Designing a nanobody against a MazG catalytic core domain

A methionine stands out on the target helix that this nanobody faces, in a hydrophobic stretch bordered by acidic side chains. The target is the putative catalytic core domain protein of the NTP pyrophosphohydrolase MazG, from a Prolixibacteraceae bacterium. All structures and effects on binding described here are computer predictions, and none comes from a bench experiment.

Target sequence: METVAVEGKSLNQLSELCHSIAKEKGFWDEKRNIGEALMLVVTELAEAMEAHRKQDDANFKEELADTFIRLLDLCGGLGIDIEEEIHQKTLVNKKRPYKHGKIC

Starting nanobody (VHH) sequence: QVQLVESGGGLVQPGGRLRLSCAASGFTSKIRLMQWYRQSPGTERELVAAIISLNGATDYGDSVKGRFTISRDNAKTTVYLEMNSLKPEDTATYYCSARTRYDRYWGRGTQVTVSS

Predicted starting complex, target first:
């Protein structure tokens, strides 16, 4: 694949794309350790935090992109319908009271 | 050339202690995750412990949790495995592994034998 177009794709379509690329690169040839996969996501976020502290805006954005790529690949590999999960959580979140209405 | 060199293996009695070291050198990309794996003949390689280089977060395999501790020396990119309350079941070759953004690297391994 000489180019990879992401514009206009749904989140589930991006998940399928990220997962297909990961499979092509052999990352799913053996049983995937889910704990390790999650720790790798944490490494991307840790690097994003460091980039932010150093005002390295380019690397900050790159680490955020890598975070999404890893999560979307994982969702694709596990068969998670991430759009549906987000939809349900968004409905719940829209019904939350204003910040002042929360009991601390 | 990228190298991971394990040391500290040996023969120890049940209930004993060992400390393994893994020295990383020659890396041109930042190491993000350091891990210990182990393998006995005829078995699959299993994750023992992992540490995230930047924030120090750790994880352990169920069989070693509470007995083994992974730690690091940020100045030298060296990772350690403190092994306490050793059991015959811990007998294995222990491999160091490092993950960069895109790649994984393996050491050659060090033997730990727990026997009377």
């Amino acid at each position: 694949m000489e180019t990879v177009a992401v514009e206009g794709k749904s989140l589930n379509q991006l998940s399928e794309l990220c997962h297909s690329i990961a499979k092509e690169k052999g990352f799913w040839d053996e049983k995937r350790n889910i704990g390790e996969a999650l720790m790798l996501v944490v490494t991307e976020l840790a690097e994003a935090m460091e980039a932010h502290r150093k005002q390295d805006d380019a690397n900050f954005k790159e680490e955020l992109a890598d975070t999404f790529i890893r999560l979307l690949d994982l969702c694709g590999g596990l068969g998670i319908d991430i759009e549906e999960e987000i939809h349900q959580k968004t409905l719940v979140n829209k019904k939350r009271p204003y910040k002042h209405g929360k009991i601390c | 050339q990228v190298q991971l060199v394990e040391s500290g293996g040996g023969l120890v009695q049940p209930g004993g202690r060992l400390r393994l070291s893994c020295a990383a050198s020659g890396f041109t990309s930042k190491i993000r995750l350091m891990q210990w794996y182990r393998q006995s003949p005829g078995t699959e390689r299993e994750l023992v412990a992992a540490i995230i280089s930047l924030n120090g977060a750790t994880d352990y395999g169920d069989s070693v949790k509470g007995r083994f501790t992974i730690s690091r020396d940020n100045a030298k990119t060296t990772v350690y495995l403190e092994m306490n309350s050793l059991k015959p079941e811990d007998t294995a070759t222990y491999y160091c592994s490092a993950r960069t953004r895109y790649d994984r690297y393996w050491g050659r391994g060090t033997q730990v034998t727990v026997s009377s």

Numbering is sequential along each chain and follows no antibody scheme. Every replacement is in the nanobody, and each mutant is built on and compared with the reference, the best design up to that point.

The first mutant combines K30Y in CDR1 with R101S in CDR3. Lys30 forms a salt bridge with the target's Glu47, while Arg101 pairs with its Glu62, Glu63 and Asp66 and hydrogen bonds to its Asn59. Predicted binding is far weaker, and no reliable pose emerges. Removing positive charges from an acidic surface probably hurts, though the two effects cannot be separated.

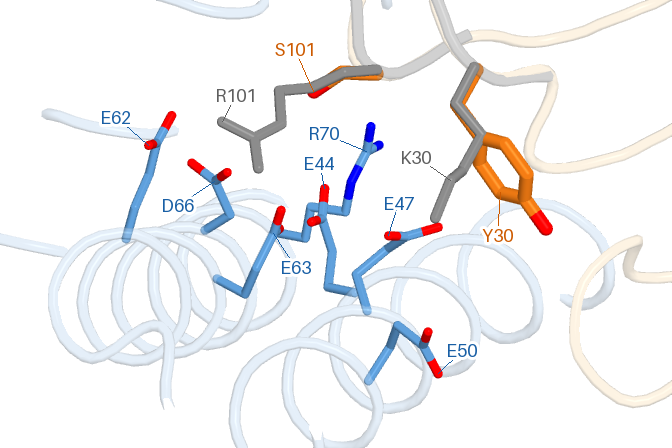
K30Y and R101S near target Glu47, Glu62, Glu63 and Asp66, with old side chains gray, new ones orange and target residues blue. In every panel, a dashed line is a polar contact in that particular model; only those that persist from model to model count as bonds in the text.

Next, R32Q in CDR1 goes with R101K. Arg32 lies against the target's Thr43 and Glu47 and bridges to Glu44 and Glu63, beside the acids that Arg101 holds. This mutant ranks about level, so the reference stays. Gln32 hydrogen bonds to target Glu44 and Arg70, and Lys101 keeps the bridges to Glu63 and Asp66. Polar contacts may compensate for the lost charge, or the replacements may offset each other.

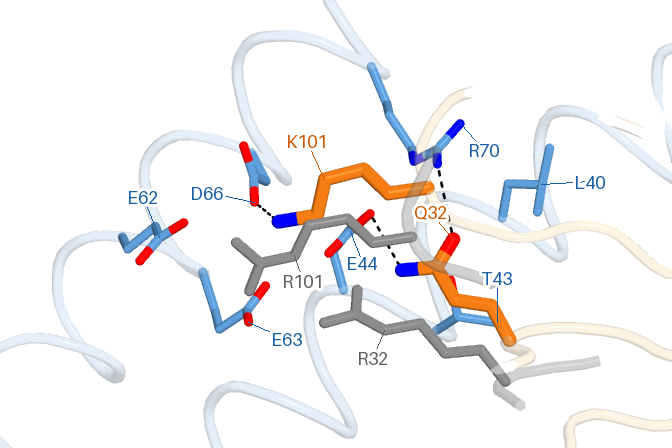
R32Q and R101K with target Thr43, Glu44, Glu63, Asp66 and Arg70.

In CDR2, I52M and L54I change the residues covering the target's Met39, Val42 and Thr43 (Ile52) and its Ala46 and Glu47 (Leu54). The pair ranks lower, with no dependable placement. Both positions remain hydrophobic, so shape may be the issue.

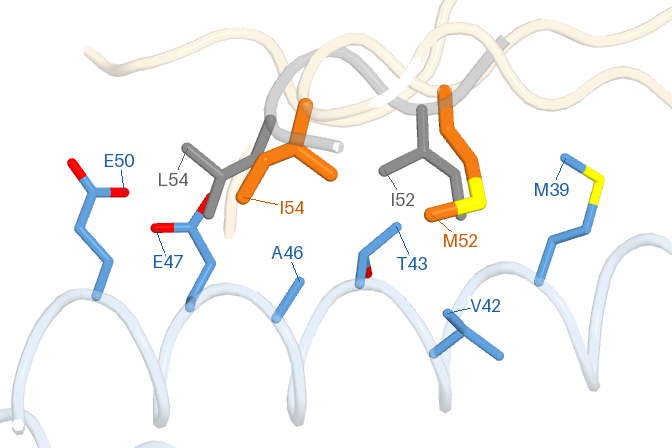
I52M and L54I along the target helix from Met39 to Glu50.

L54F alone puts an aromatic ring where leucine touches target Ala46 and Glu47. Predicted binding is much weaker, and the complex is too uncertain to read. A rigid ring may fit poorly where leucine lies close to the helix.

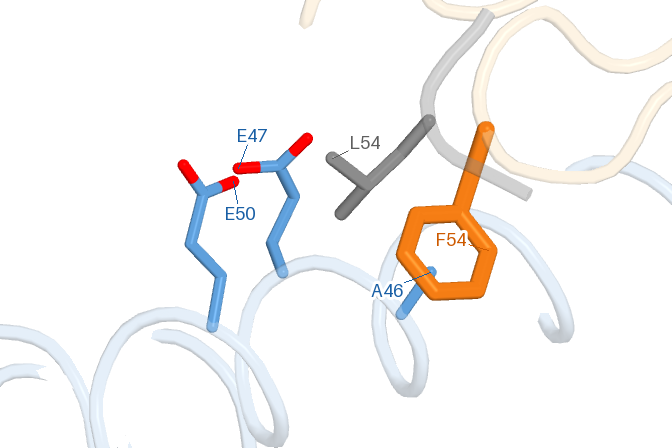
L54F beside target Ala46, Glu47 and Glu50.

I52D with L54I again alters the contacts with target Met39, Val42 and Thr43 and with Ala46 and Glu47. It ranks lower and yields no trustworthy pose. Burying a carboxylate should be costly, but L54I is shared with the earlier pair and could account for both results.

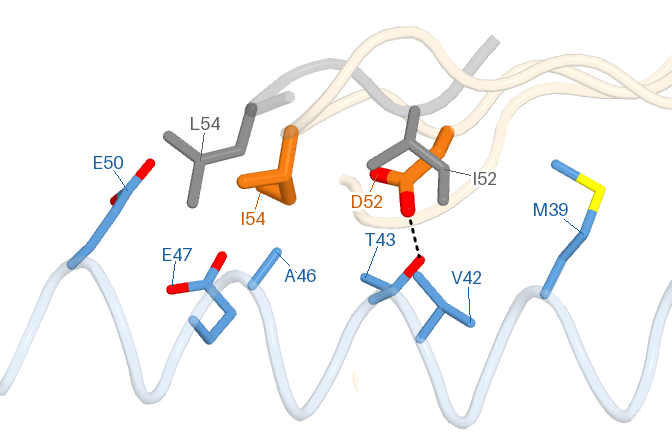
I52D and L54I facing target Met39, Val42, Thr43 and Ala46.

R99F, in CDR3, replaces an arginine that bridges to the target's Glu36 and rests on Leu40. Predicted binding is stronger, and this mutant becomes the reference. Phe99 packs against both residues. Covering Leu40 and the aliphatic part of Glu36 seems worth more than the salt bridge, perhaps because the nanobody's Gln35 and Arg104 already offer Glu36 polar partners.

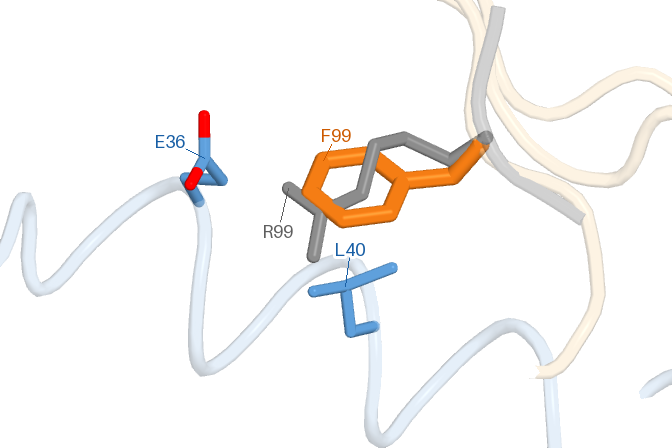
R99F with target Glu36 and Leu40.

R32Y exchanges the arginine that pairs with target Glu44 and Glu63 for a tyrosine. The mutant ranks far lower, without a credible pose. Since glutamine was tolerated alongside R101K, the bulky ring may matter as well as the lost charge.

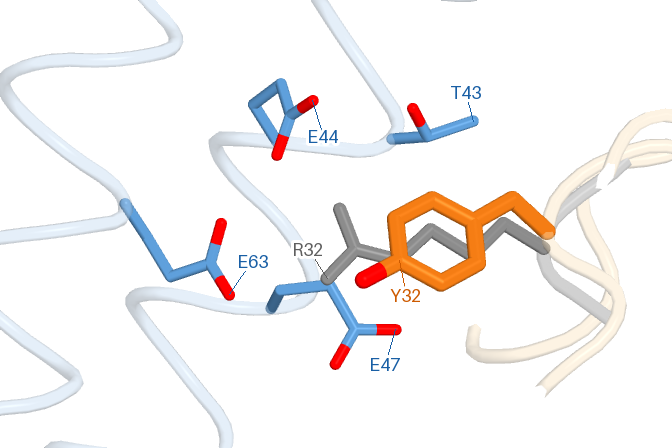
R32Y near target Thr43, Glu44, Glu47 and Glu63.

L33V shortens a CDR1 side chain that sits on the target's Met39 and Leu40. Predicted binding is weaker. Val33 only grazes Leu40 and Thr43, suggesting that leucine's reach is needed to fill this space.

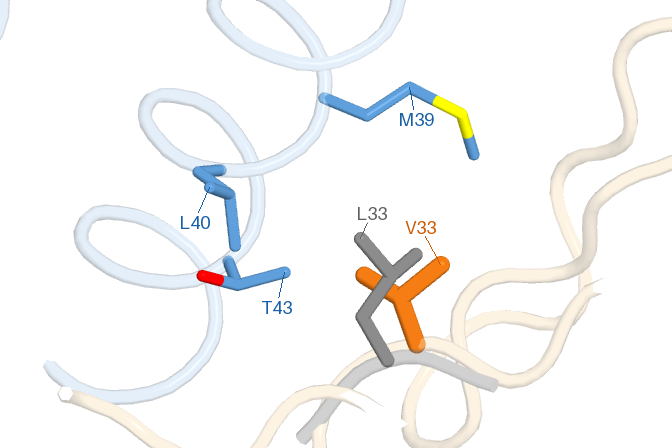
L33V over target Met39, Leu40 and Thr43.

I52V is then paired with R101K. Ile52 touches target Met39, Val42 and Thr43, and Arg101 bridges to Glu62, Glu63 and Asp66. The combination ranks higher and joins Phe99 in the reference. Val52 keeps Val42 and Thr43, while Lys101 trades Glu62 for Glu44 and retains the other bridges and a backbone hydrogen bond to Arg70. The nanobody's Leu33, Asn55 and Tyr102 gain contact with target Thr43, Ala46 and Phe27, respectively. Smaller side chains may let the loops settle closer, but neither replacement can be credited alone.

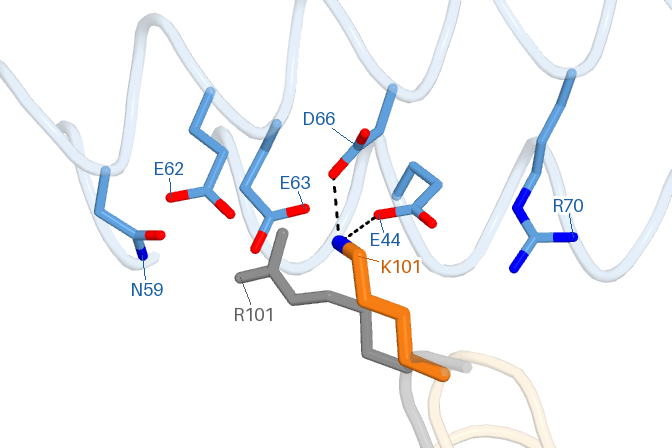
R101K among target Glu44, Glu62, Glu63, Asp66 and Arg70.

F99W enlarges the ring lying on target Glu36 and Leu40. Predicted binding is essentially unchanged, and Phe99 stays. Trp99 keeps that packing and adds a hydrogen bond to Glu36, so either ring appears to cover what matters.

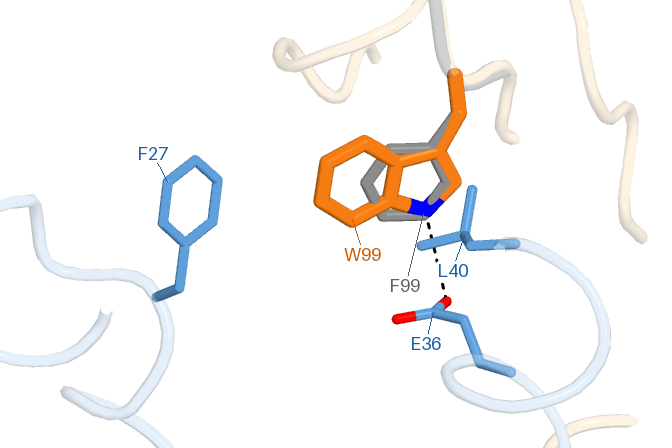
F99W with target Phe27, Glu36 and Leu40.

Another mutant combines R32L, L33V and L54F. Arg32 holds target Glu44 and Glu63, Leu33 covers Met39, Leu40 and Thr43, and Leu54 spans Ala46, Glu47 and Glu50. It ranks much lower and has no well-defined pose. L33V and L54F each hurt alone, so this says little about Leu32.

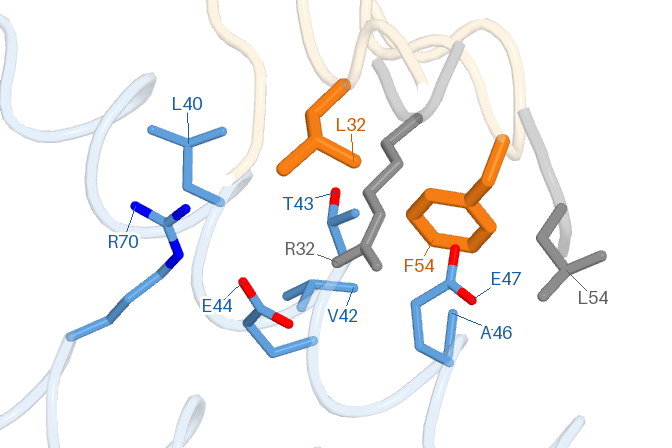
R32L and L54F along target Thr43, Glu44, Ala46 and Glu47.

L33T and K101H change the leucine on target Met39, Leu40 and Thr43 and the lysine among Glu44, Glu63 and Asp66. Far weaker binding is predicted, with the placement unresolved. Threonine is short and polar and histidine is mostly uncharged, so either could be responsible.

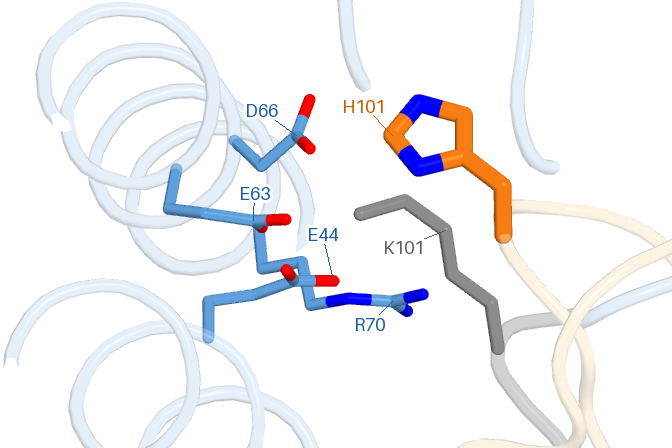
K101H near target Glu44, Glu63, Asp66 and Arg70.

S53I, A57V and D59Y come together in CDR2. Ser53 has no consistent target contact, Ala57 just brushes the target's Met39 and Val42, and Asp59 lies against Met39. Predicted binding is stronger, and all three enter the reference. Val57 now packs on Met39 and Val42, Tyr59 covers Gly35 and Met39, and Ile53 still has no regular partner. The nanobody's Ala50 and framework Leu47 also pick up target Met39 and Glu36, respectively. A fuller nonpolar enclosure of the methionine is the likely benefit, though the individual shares are unknown.

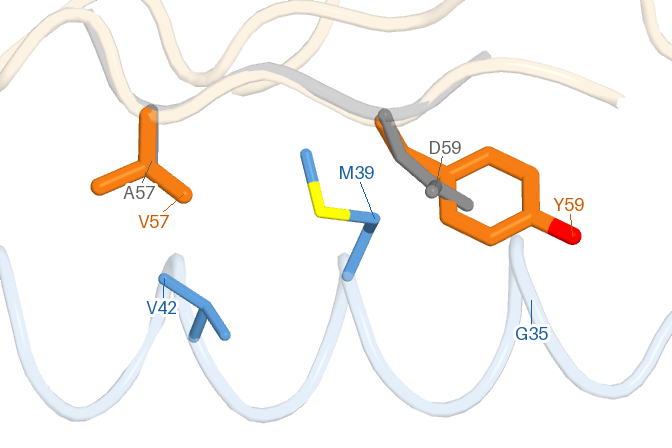
A57V and D59Y around target Gly35, Met39 and Val42.

F99R returns arginine to the position where phenylalanine covers target Glu36 and Leu40. This ranks lower. The Glu36 salt bridge reappears, but the nanobody's Leu54 and Tyr102 lose target Glu50 and Phe27. The preference for a ring evidently persists in this background.

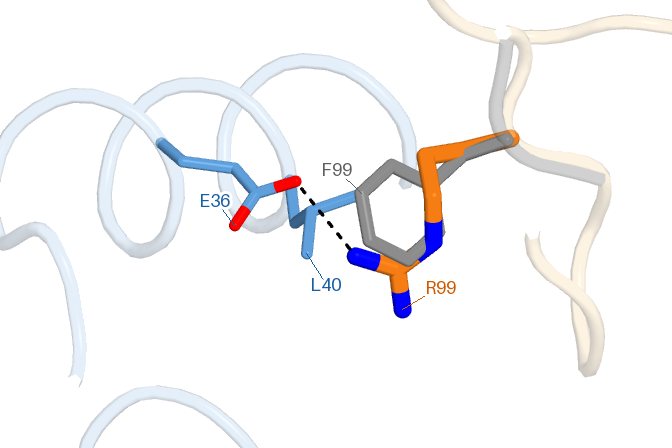
F99R beside target Glu36 and Leu40.

L54W and N55R replace the leucine on target Ala46, Glu47 and Glu50 and an asparagine that skims Val42, Ala46 and Met49. Predicted binding is weaker. Arg55 packs on Ala46 and Met49, but Trp54 finds no stable contact. As with phenylalanine, a ring seems a poor substitute for Leu54, although Arg55 may contribute.

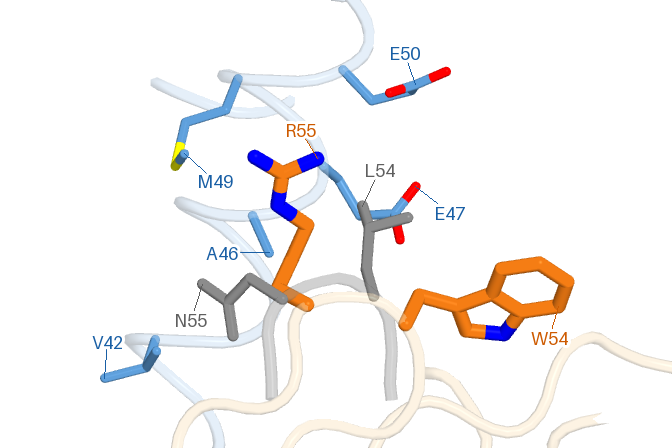
L54W and N55R near target Ala46, Glu47, Met49 and Glu50.

R32E reverses the charge that pairs with target Glu44 and Glu63. The mutant ranks lower. Glu32 still touches Thr43 but sits close to Glu44 and Glu47, so repulsion probably adds to the loss of the bridges.

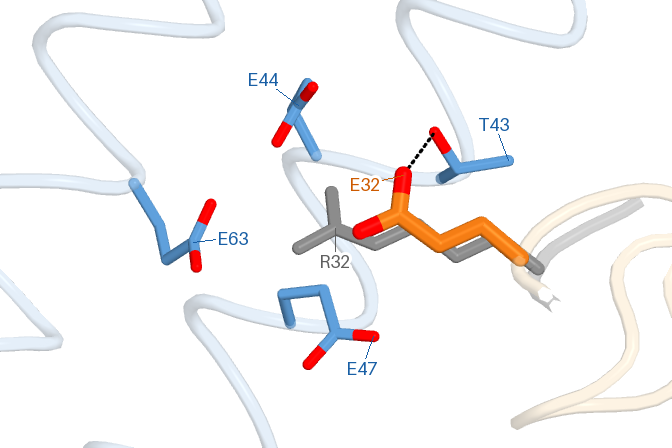
R32E among target Thr43, Glu44, Glu47 and Glu63.

R32N, A50I and L54K together alter Arg32's bridges to target Glu44 and Glu63, Ala50's contact with Met39, and Leu54's packing on Ala46, Glu47 and Glu50. Weaker binding is predicted. Asn32 keeps only Thr43, Ile50 reaches Glu36 as well as Met39, and Lys54 bridges to Glu50 but leaves Ala46. The nanobody's Leu47 and Val57 also lose contacts. The new interactions apparently fail to repay these losses.

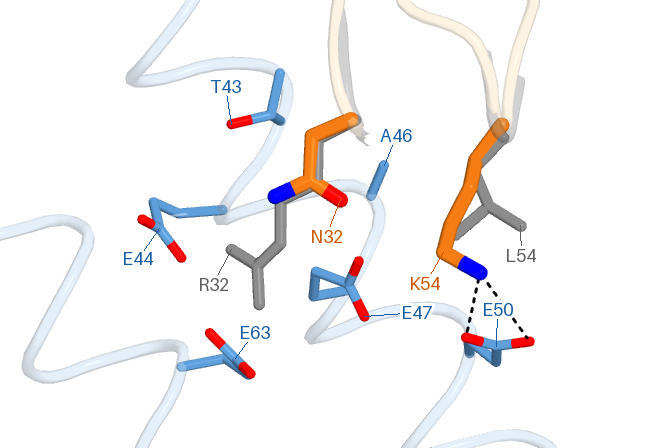
R32N and L54K with target Glu44, Ala46, Glu47, Glu50 and Glu63.

Y59V replaces the ring over target Gly35 and Met39. It ranks lower. Val59 touches only Met39, and the nanobody's Leu33, Leu47 and Leu54 each lose a contact. Glycine leaves an open spot on the helix, which tyrosine can probably cover better than a short side chain.

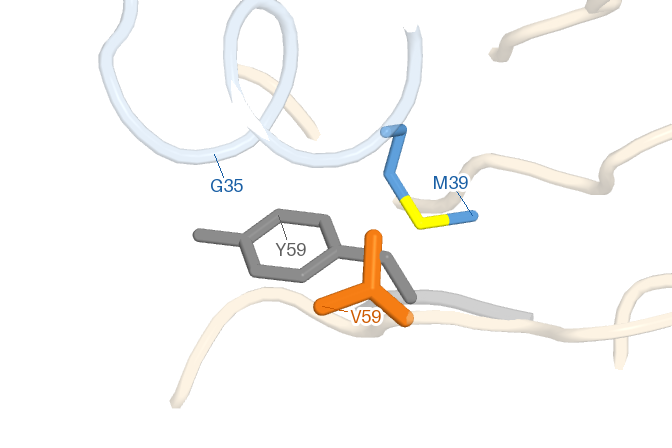
Y59V beside target Gly35 and Met39.

A50F enlarges the alanine touching target Met39. Predicted binding is weaker. Phe50 reaches Gly35, Glu36 and Met39, but the nanobody's Leu33, Leu47 and Val57 lose Thr43, Glu36 and Val42, respectively. Similar losses accompanied Ile50, suggesting that bulk here props the surfaces apart.

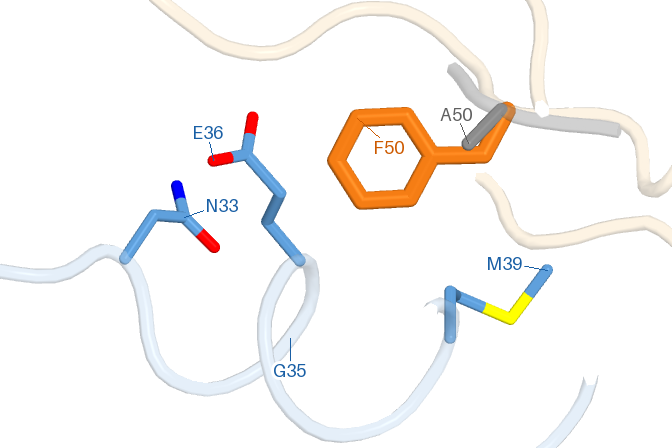
A50F near target Asn33, Gly35, Glu36 and Met39.

The best design overall carries I52V, S53I, A57V, D59Y, R99F and R101K. It ranks far higher than the starting nanobody, and its interface is modelled with confidence.

Final sequence: QVQLVESGGGLVQPGGRLRLSCAASGFTSKIRLMQWYRQSPGTERELVAAIVILNGVTYYGDSVKGRFTISRDNAKTTVYLEMNSLKPEDTATYYCSAFTKYDRYWGRGTQVTVSS

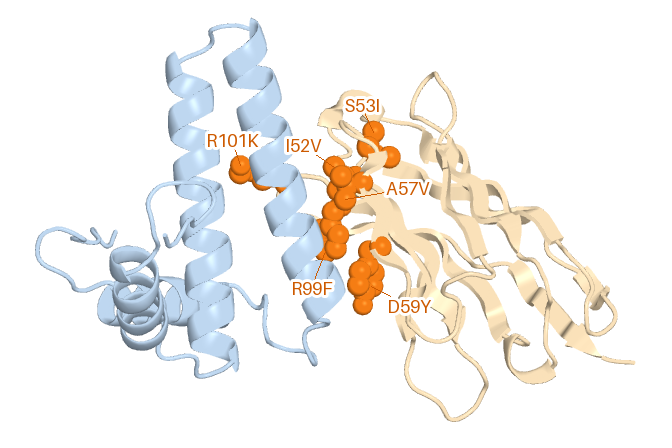
The final complex, with the target pale blue, the nanobody pale orange and the changed side chains as orange spheres.

The predictions favor a fitted hydrophobic surface over the target's Met39, Leu40, Val42 and Thr43. On the nanobody, that means leucine at 33, a small residue at 50, and phenylalanine or tryptophan at 99. Tyrosine suits 59, over target Gly35, and leucine suits 54, over Ala46. Valines at 52 and 57 complete the patch, though each was tested only with other replacements.

Around that patch, the models favor positive or polar partners for the target's acids. The nanobody's Arg32 and Lys101 serve Glu44, Glu63 and Asp66, while its Gln35, framework Tyr37 and Arg104 meet Glu36. They disfavor an acid or tyrosine at 32, rings at 54, bulk at 50, and shorter side chains at 33 or 59. Mutants that give up the charge at 101 also rank poorly, though always with a second change. A salt bridge is not automatically the better contact: at 99, aromatic packing is predicted to serve this target better.